Substitutions in a minibinder against a GatB/YqeY domain-containing protein

Target sequence: MDLVQQLNDDLKDAMKKGEKEKLSIVRMLKAGMMNEKVKLGHDLSDSEAVEVVNREIKQHKDSIEQFTAGKRDDLVKEQTKELDILKKYAPKQLSPAEVKKVVEETAKQLGTKSKSDFGKLMGAVMGKLKGKADGNDVKKAVNDTLS

Starting binder, 88 residues: SERERLIKAVKKLLRRFKEMFKQVSEALRPGEKSFFEKFLKQAEEAVKEAEKATNEEDFRAFIDKVFSLLRRYKYYFNKFLDKYELKQ

Predicted starting complex, target first:
Amino acid sequence: MDLVQQLNDDLKDAMKKGEKEKLSIVRMLKAGMMNEKVKLGHDLSDSEAVEVVNREIKQHKDSIEQFTAGKRDDLVKEQTKELDILKKYAPKQLSPAEVKKVVEETAKQLGTKSKSDFGKLMGAVMGKLKGKADGNDVKKAVNDTLS
Amino acid sequence: SERERLIKAVKKLLRRFKEMFKQVSEALRPGEKSFFEKFLKQAEEAVKEAEKATNEEDFRAFIDKVFSLLRRYKYYFNKFLDKYELKQ
Repeated sequence: MDLVQQLNDDLKDAMKKGEKEKLSIVRMLKAGMMNEKVKLGHDLSDSEAVEVVNREIKQHKDSIEQFTAGKRDDLVKEQTKELDILKKYAPKQLSPAEVKKVVEETAKQLGTKSKSDFGKLMGAVMGKLKGKADGNDVKKAVNDTLS
Repeated sequence: SERERLIKAVKKLLRRFKEMFKQVSEALRPGEKSFFEKFLKQAEEAVKEAEKATNEEDFRAFIDKVFSLLRRYKYYFNKFLDKYELKQ
């Protein structure tokens, strides 16, 4: 599905239903995509639009980490609500178990068995899972597979 | 430090609100534009005061002020855009 079109449709739907939090997030994403379009000088491809969504997700996760460390549970709660909505616009992410399976299959395919192969396996798996998996899950699975 | 990392995260969030404002500011009437500029300016000032704070109580108070202003900004921003987007 065209992510930009989905955002346009969801904007109209959220306005109609009075879904204020979803509306705010959709507007944030649309603004981010307009900024990226200006930066790149052309309309966004689907993959470029997905990268805008993933960047917002990463920034929210980073903020939650910092607000947790700062003992600002009120701010963590707000960011978590936004993050939950943002995740609906990202490609479905693989579970840790699914990531482990891909890592194990890739390691078999490449013949990587030892910790010296970390960079080779990590690079190959990250290429396969671009945008589909949490980087920490991938790193853990790679380390576990090569141990 | 934790203070420095929190300030950095807050500044990053504020920059994103300013960028969102920039994208729609040309569609706003001058009075509406001035209204939102006031909120963003007050939030920037509160961040600067948090950076200068010499005790934890003042630091938290200025961070609280930033988020209070940003919540009010989001509320009014969405209300204005509701009206604007319905007219289009």

The site is mostly helical. It includes nonpolar target residues such as Met15, Met28, Ala31, Phe67 and Leu75, and charged ones such as Arg27, Glu56, Glu82 and the loop residue Arg72. The binder meets it with helices 1 and 3. All structures and binding changes here are computed predictions, and none has been checked by measurement. Each step makes a substitution in the parent sequence, the best design up to that point, and is compared with it.

1. Lys74→Tyr. Predicted binding is greatly reduced. In the parent, this helix 3 lysine forms a salt bridge with target Glu82, while the variant cannot be placed on the target with confidence. Replacing a flexible cation with a bulky neutral ring removes that charge pairing, a likely part of the cost. Lys74 stays.

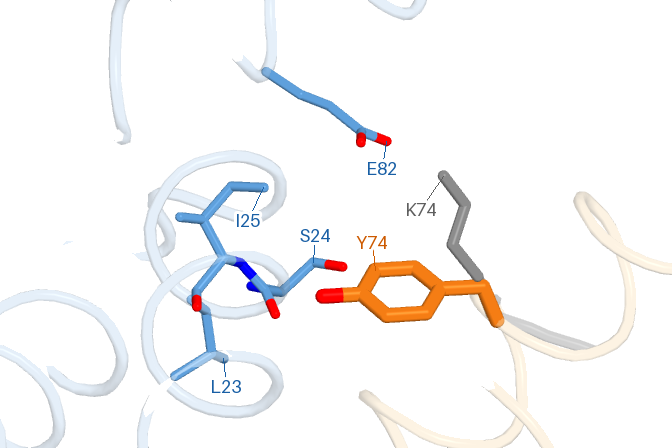
Lys74→Tyr, overlaid on the parent's pose near target Leu23, Ser24, Ile25 and Glu82, with the old side chain gray, the new one orange and target residues blue. Here and below, any dashes link polar atoms that lie close in one sampled model; only those that persist from model to model count as bonds in the text.

2. Val10→Met leaves predicted binding essentially unchanged. This helix 1 valine only grazes target Phe67, whereas the longer methionine packs against it. The pose also shifts: binder Lys12 gains a salt bridge with target Asp62, and binder Asn78 loses its hydrogen bond to target Arg27. The gains and losses may cancel, and the parent keeps valine.

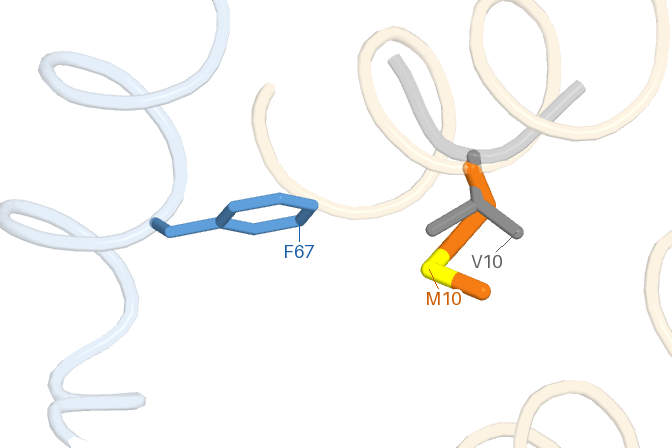
Val10→Met beside target Phe67.

3. Phe67→Tyr, in the binder's helix 3, gives weaker predicted binding. The original ring lies against the target's own Phe67 and its Leu75, and the tyrosine variant has no reliable pose. Tyrosine adds only a hydroxyl, so a reasonable inference is that this nonpolar patch offers no partner to repay burying a polar group. The substitution is dropped.

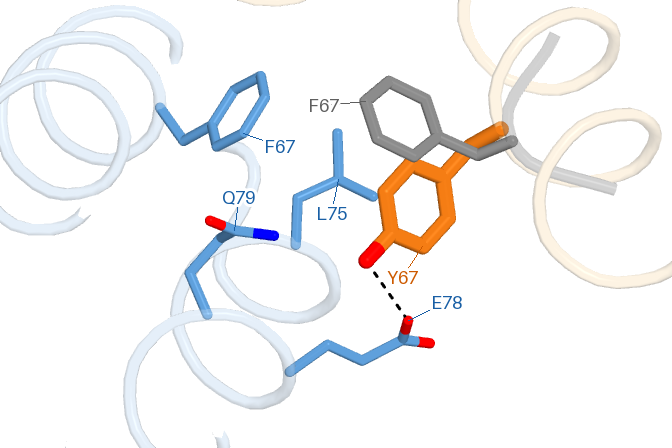
Binder Phe67→Tyr with target Phe67, Leu75, Glu78 and Gln79.

4. Ile63→Glu. Predicted binding is much weaker. The helix 3 isoleucine makes only marginal contact with target Arg72, and the variant's placement is uncertain. Glutamate could in principle pair with that arginine, but it also brings a charge near target Phe67 and Leu75 and may disturb the binder's own packing. The sparse contacts do not settle the cause. Ile63 is retained.

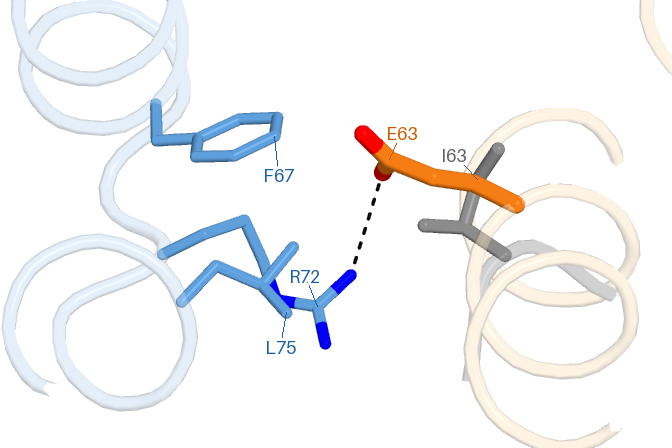
Ile63→Glu near target Phe67, Arg72 and Leu75.

5. With Glu85→Lys, predicted binding is reduced. The glutamate, late in helix 3, packs against target Leu11 and Met15 and forms a salt bridge with target Arg27. No dependable pose emerges for the lysine variant. Reversing the charge probably turns attraction to Arg27 into repulsion, and the parent is left as it is.

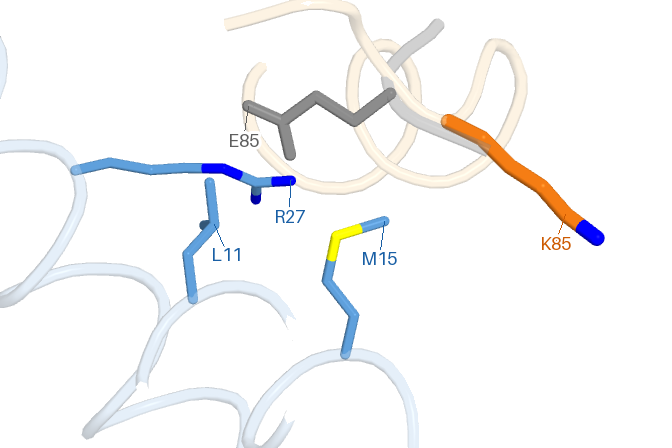
Glu85→Lys, overlaid on the parent's pose, with target Leu11, Met15 and Arg27.

6. Glu19→Gly. Predicted binding is improved. This helix 1 position just brushes target Asn35 both before and after, and elsewhere binder Asn78 loses its hydrogen bond to target Arg27. The contacts do not explain the gain, particularly as glycine usually destabilizes a helix. Gly19 enters the parent sequence.

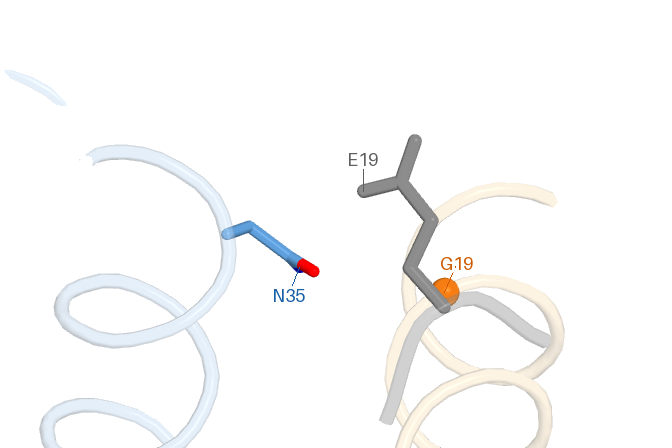
Glu19→Gly next to target Asn35.

7. Val10→Leu weakens predicted binding. Valine's light touch on target Phe67 gives way to no consistent target contact, although the hydrogen bond from binder Asn78 to target Arg27 returns. Since the equally large methionine was tolerated in step 2, shape may matter more than size: a branched leucine may not reach the ring as a flexible methionine does. Val10 remains.

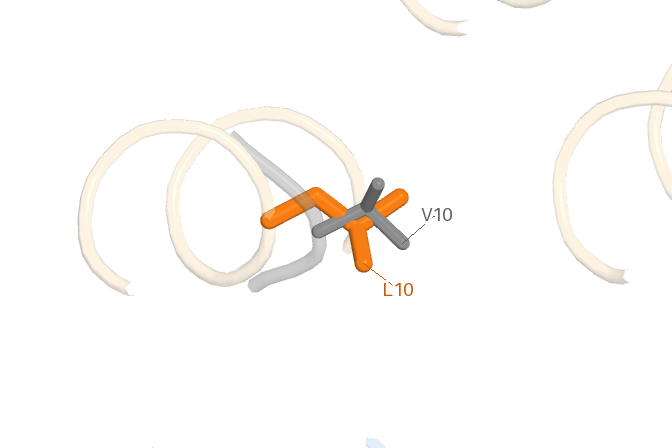
Val10→Leu, with no target residue close enough to be drawn.

8. Glu2→Ile makes predicted binding much stronger. Near the start of helix 1, the glutamate barely reaches target Ala69 and Lys71, but isoleucine packs onto Ala69. Binder Arg5 also gains a hydrogen bond to target Gln66, and binder Val10 now packs against target Phe67. A nonpolar side chain suits alanine's methyl group and may help seat this end of the helix. Ile2 is carried forward with Gly19.

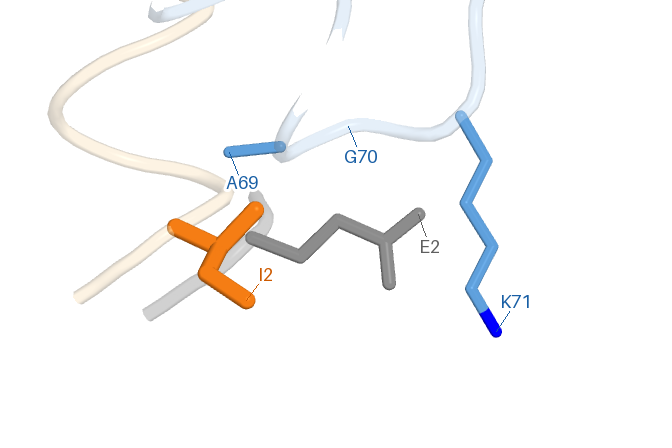
Glu2→Ile with target Ala69, Gly70 and Lys71.

9. Leu13→Ile. Predicted binding is stronger. Leucine, in helix 1, has only a glancing contact with target Gln79, while isoleucine packs against target Phe67. Binder Met20 gains packing on target Ala31, and binder Lys12 loses its packing on target Gln59. The two side chains are isomers, so the benefit plausibly comes from branching nearer the backbone, which fits the aromatic ring better. The parent sequence now carries Glu2→Ile + Leu13→Ile + Glu19→Gly.

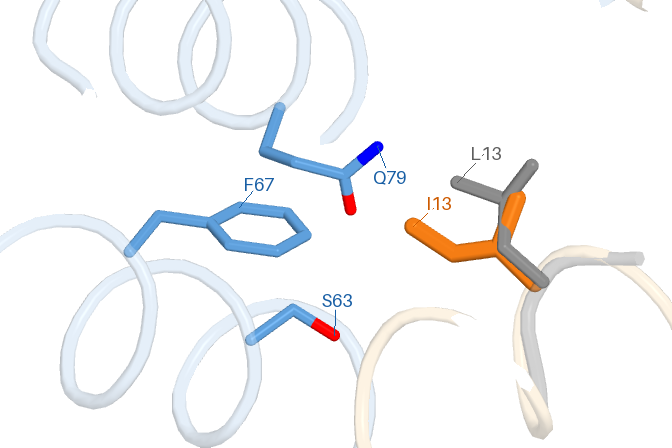
Leu13→Ile among target Ser63, Phe67 and Gln79.

10. Ala9→Gly reduces predicted binding. The helix 1 alanine nestles against target Ser63, Gln66 and Phe67, whereas glycine offers a backbone hydrogen bond to Gln66. Binder Leu6 and Ile13 pick up packing on target Gly70 and Gln79, respectively. However, binder Ile2 leaves target Ala69, binder Arg5 loses its hydrogen bond to target Gln66, and binder Arg71 loses its salt bridge with target Glu78. The methyl group appears to fill a small space and steady the helix, and Ala9 is kept.

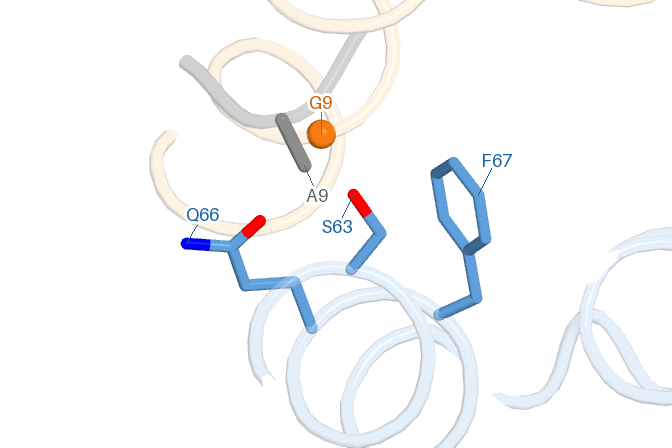
Ala9→Gly against target Ser63, Gln66 and Phe67.

11. After Arg16→Gln, predicted binding is about the same. The helix 1 arginine packs on target Met28 and Glu56 and forms a salt bridge with the latter. Glutamine keeps the Met28 contact and hydrogen-bonds to Glu56, while binder Arg71 loses its salt bridge with target Glu78. A neutral hydrogen-bond donor seems sufficient here, but with no gain the parent retains arginine.

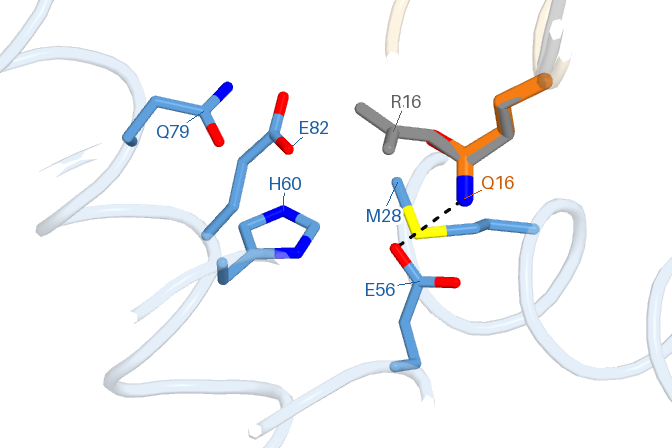
Arg16→Gln with target Met28, Glu56, His60, Gln79 and Glu82.

12. Leu6→Val. Predicted binding is effectively unchanged. Both side chains pack against target Phe67 from helix 1, though binder Ile2 loses its packing on target Ala69 in the variant. This side of the ring apparently accepts a smaller aliphatic partner. Leu6 stays in the parent.

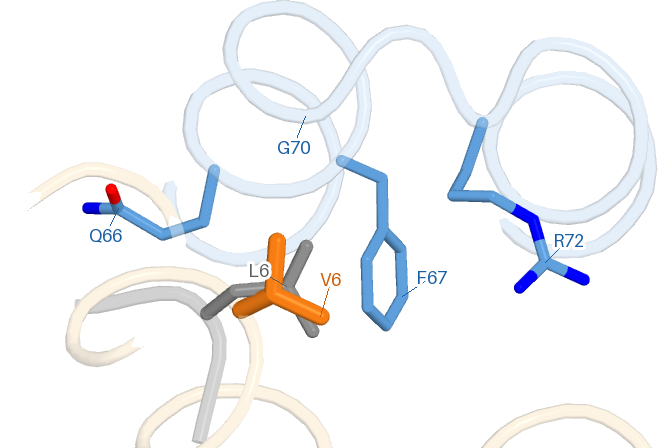
Leu6→Val near target Gln66, Phe67, Gly70 and Arg72.

13. Gln23→Ala has no clear effect on predicted binding. Alanine preserves the packing that this helix 1 glutamine makes on target Ala31 and Met34, suggesting that the amide adds little. The backbone of binder Gly19 gains a hydrogen bond to target Asn35, while binder Ile2 and Arg71 lose their respective contacts with target Ala69 and Glu78. The substitution is not adopted.

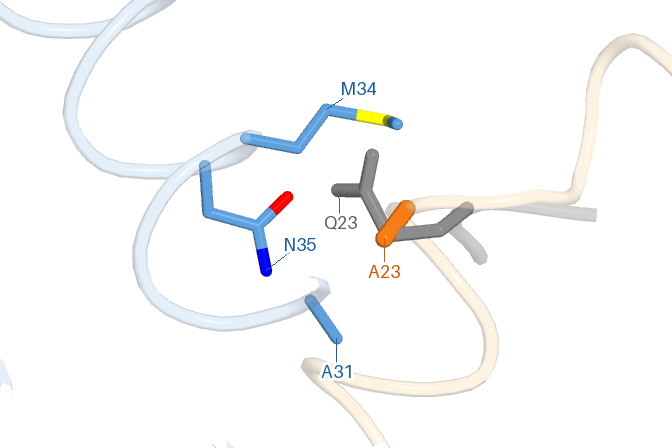
Gln23→Ala with target Ala31, Met34 and Asn35.

14. Asp64→Phe. Predicted binding is sharply reduced. The helix 3 aspartate forms a salt bridge with target Arg72, despite lying near the like-charged target Asp74. The phenylalanine variant yields no trustworthy pose. Any relief from repulsion is probably outweighed by losing the bridge and forcing a large nonpolar ring against a charged region. Asp64 is retained.

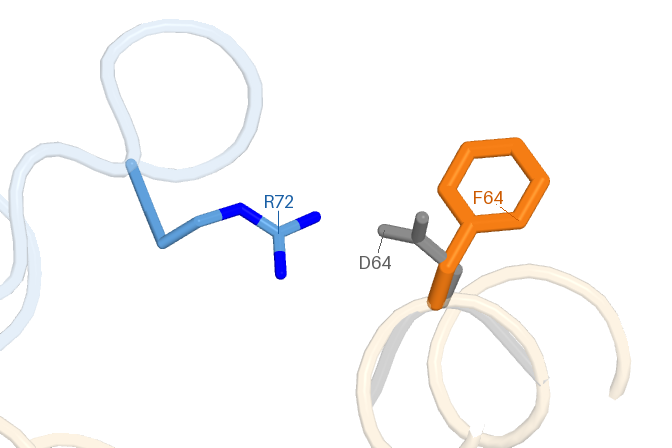
Asp64→Phe, overlaid on the parent's pose, beside target Arg72.

15. Leu81→Phe gives weaker predicted binding. Leucine packs on target Arg27 from helix 3, and phenylalanine extends that contact to target Lys30. Binder Arg60 and Phe67 gain packing on target Arg72 and Phe67, respectively, and the binder's Gly19 backbone hydrogen-bonds to target Asn35. Meanwhile, binder Ile2 comes off target Ala69, and binder Ala9 off target Ser63 and Phe67. The larger ring may tilt the binder at the expense of helix 1, and the parent keeps leucine.

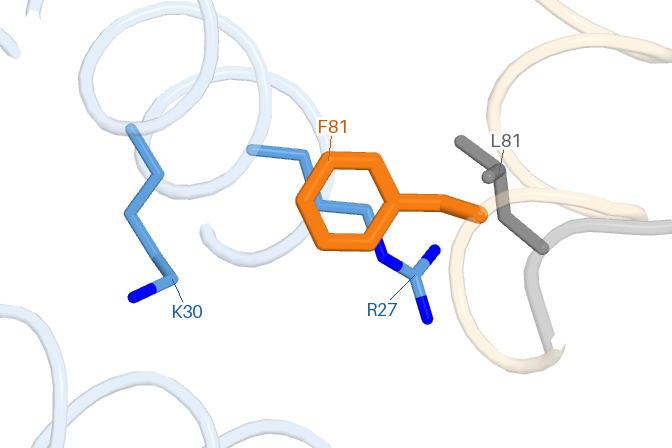
Leu81→Phe with target Arg27 and Lys30.

16. Glu32→Lys. Predicted binding is essentially unaltered. Neither residue makes lasting contact with the target from this helix 2 position, which probably explains why a charge reversal matters so little. Elsewhere, binder Arg60 gains a hydrogen bond to the backbone of target Gly70, without evident benefit. Glu32 stays.

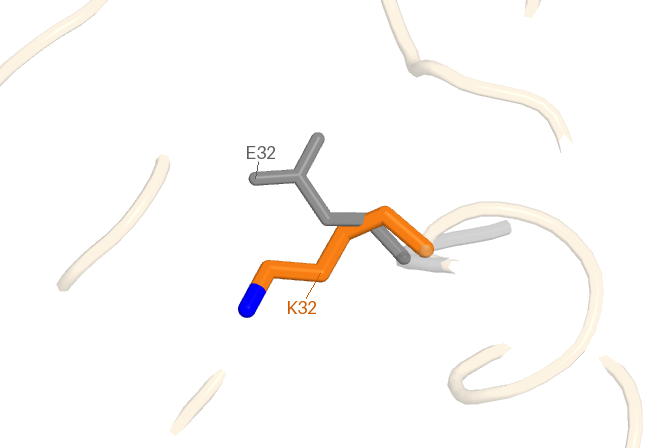
Glu32→Lys, with no target residue near enough to be shown.

The best design overall is the parent from step 9, Glu2→Ile + Leu13→Ile + Glu19→Gly. Its predicted binding is much stronger than that of the starting design, and its interface is modelled with confidence.

Final sequence: SIRERLIKAVKKILRRFKGMFKQVSEALRPGEKSFFEKFLKQAEEAVKEAEKATNEEDFRAFIDKVFSLLRRYKYYFNKFLDKYELKQ

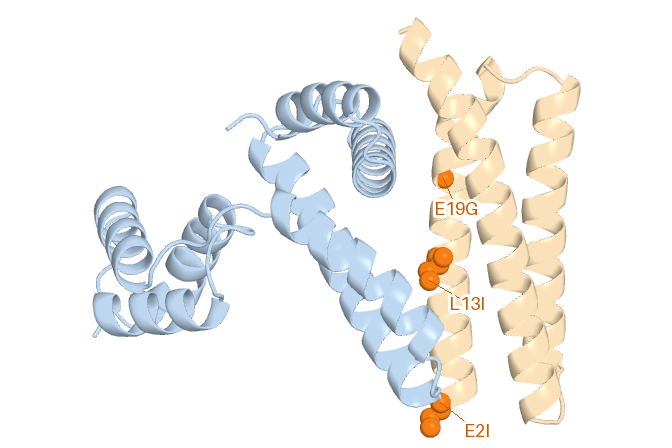
The whole final complex, with the target pale blue, the binder pale orange and the side chains that differ from the start as orange spheres.

The predictions favor a close nonpolar fit around target Phe67, supplied by binder Leu6, Ala9, Val10 and Ile13, with Ile2 against target Ala69 and the binder's Phe67 against target Leu75. Shape appears to count: isoleucine is preferred to leucine at 13, valine to leucine at 10, and alanine to glycine at 9. Binder positions 6, 16, 23 and 32 tolerate the alternatives tried, and glycine is favored over glutamate at 19 for unclear reasons.

Along helix 3, the predictions favor acidic residues facing the target's arginines: Asp64 for Arg72, and Glu85 for Arg27, which also pairs with the untested binder Asp82. Lysine is preferred to tyrosine at binder position 74, where the final model shows a hydrogen bond to target Ser24 in place of the initial salt bridge. The changes to avoid in the binder are aromatic rings at 64, 74 or 81, an acid at 63, a hydroxyl on the ring at 67, and a positive charge at 85.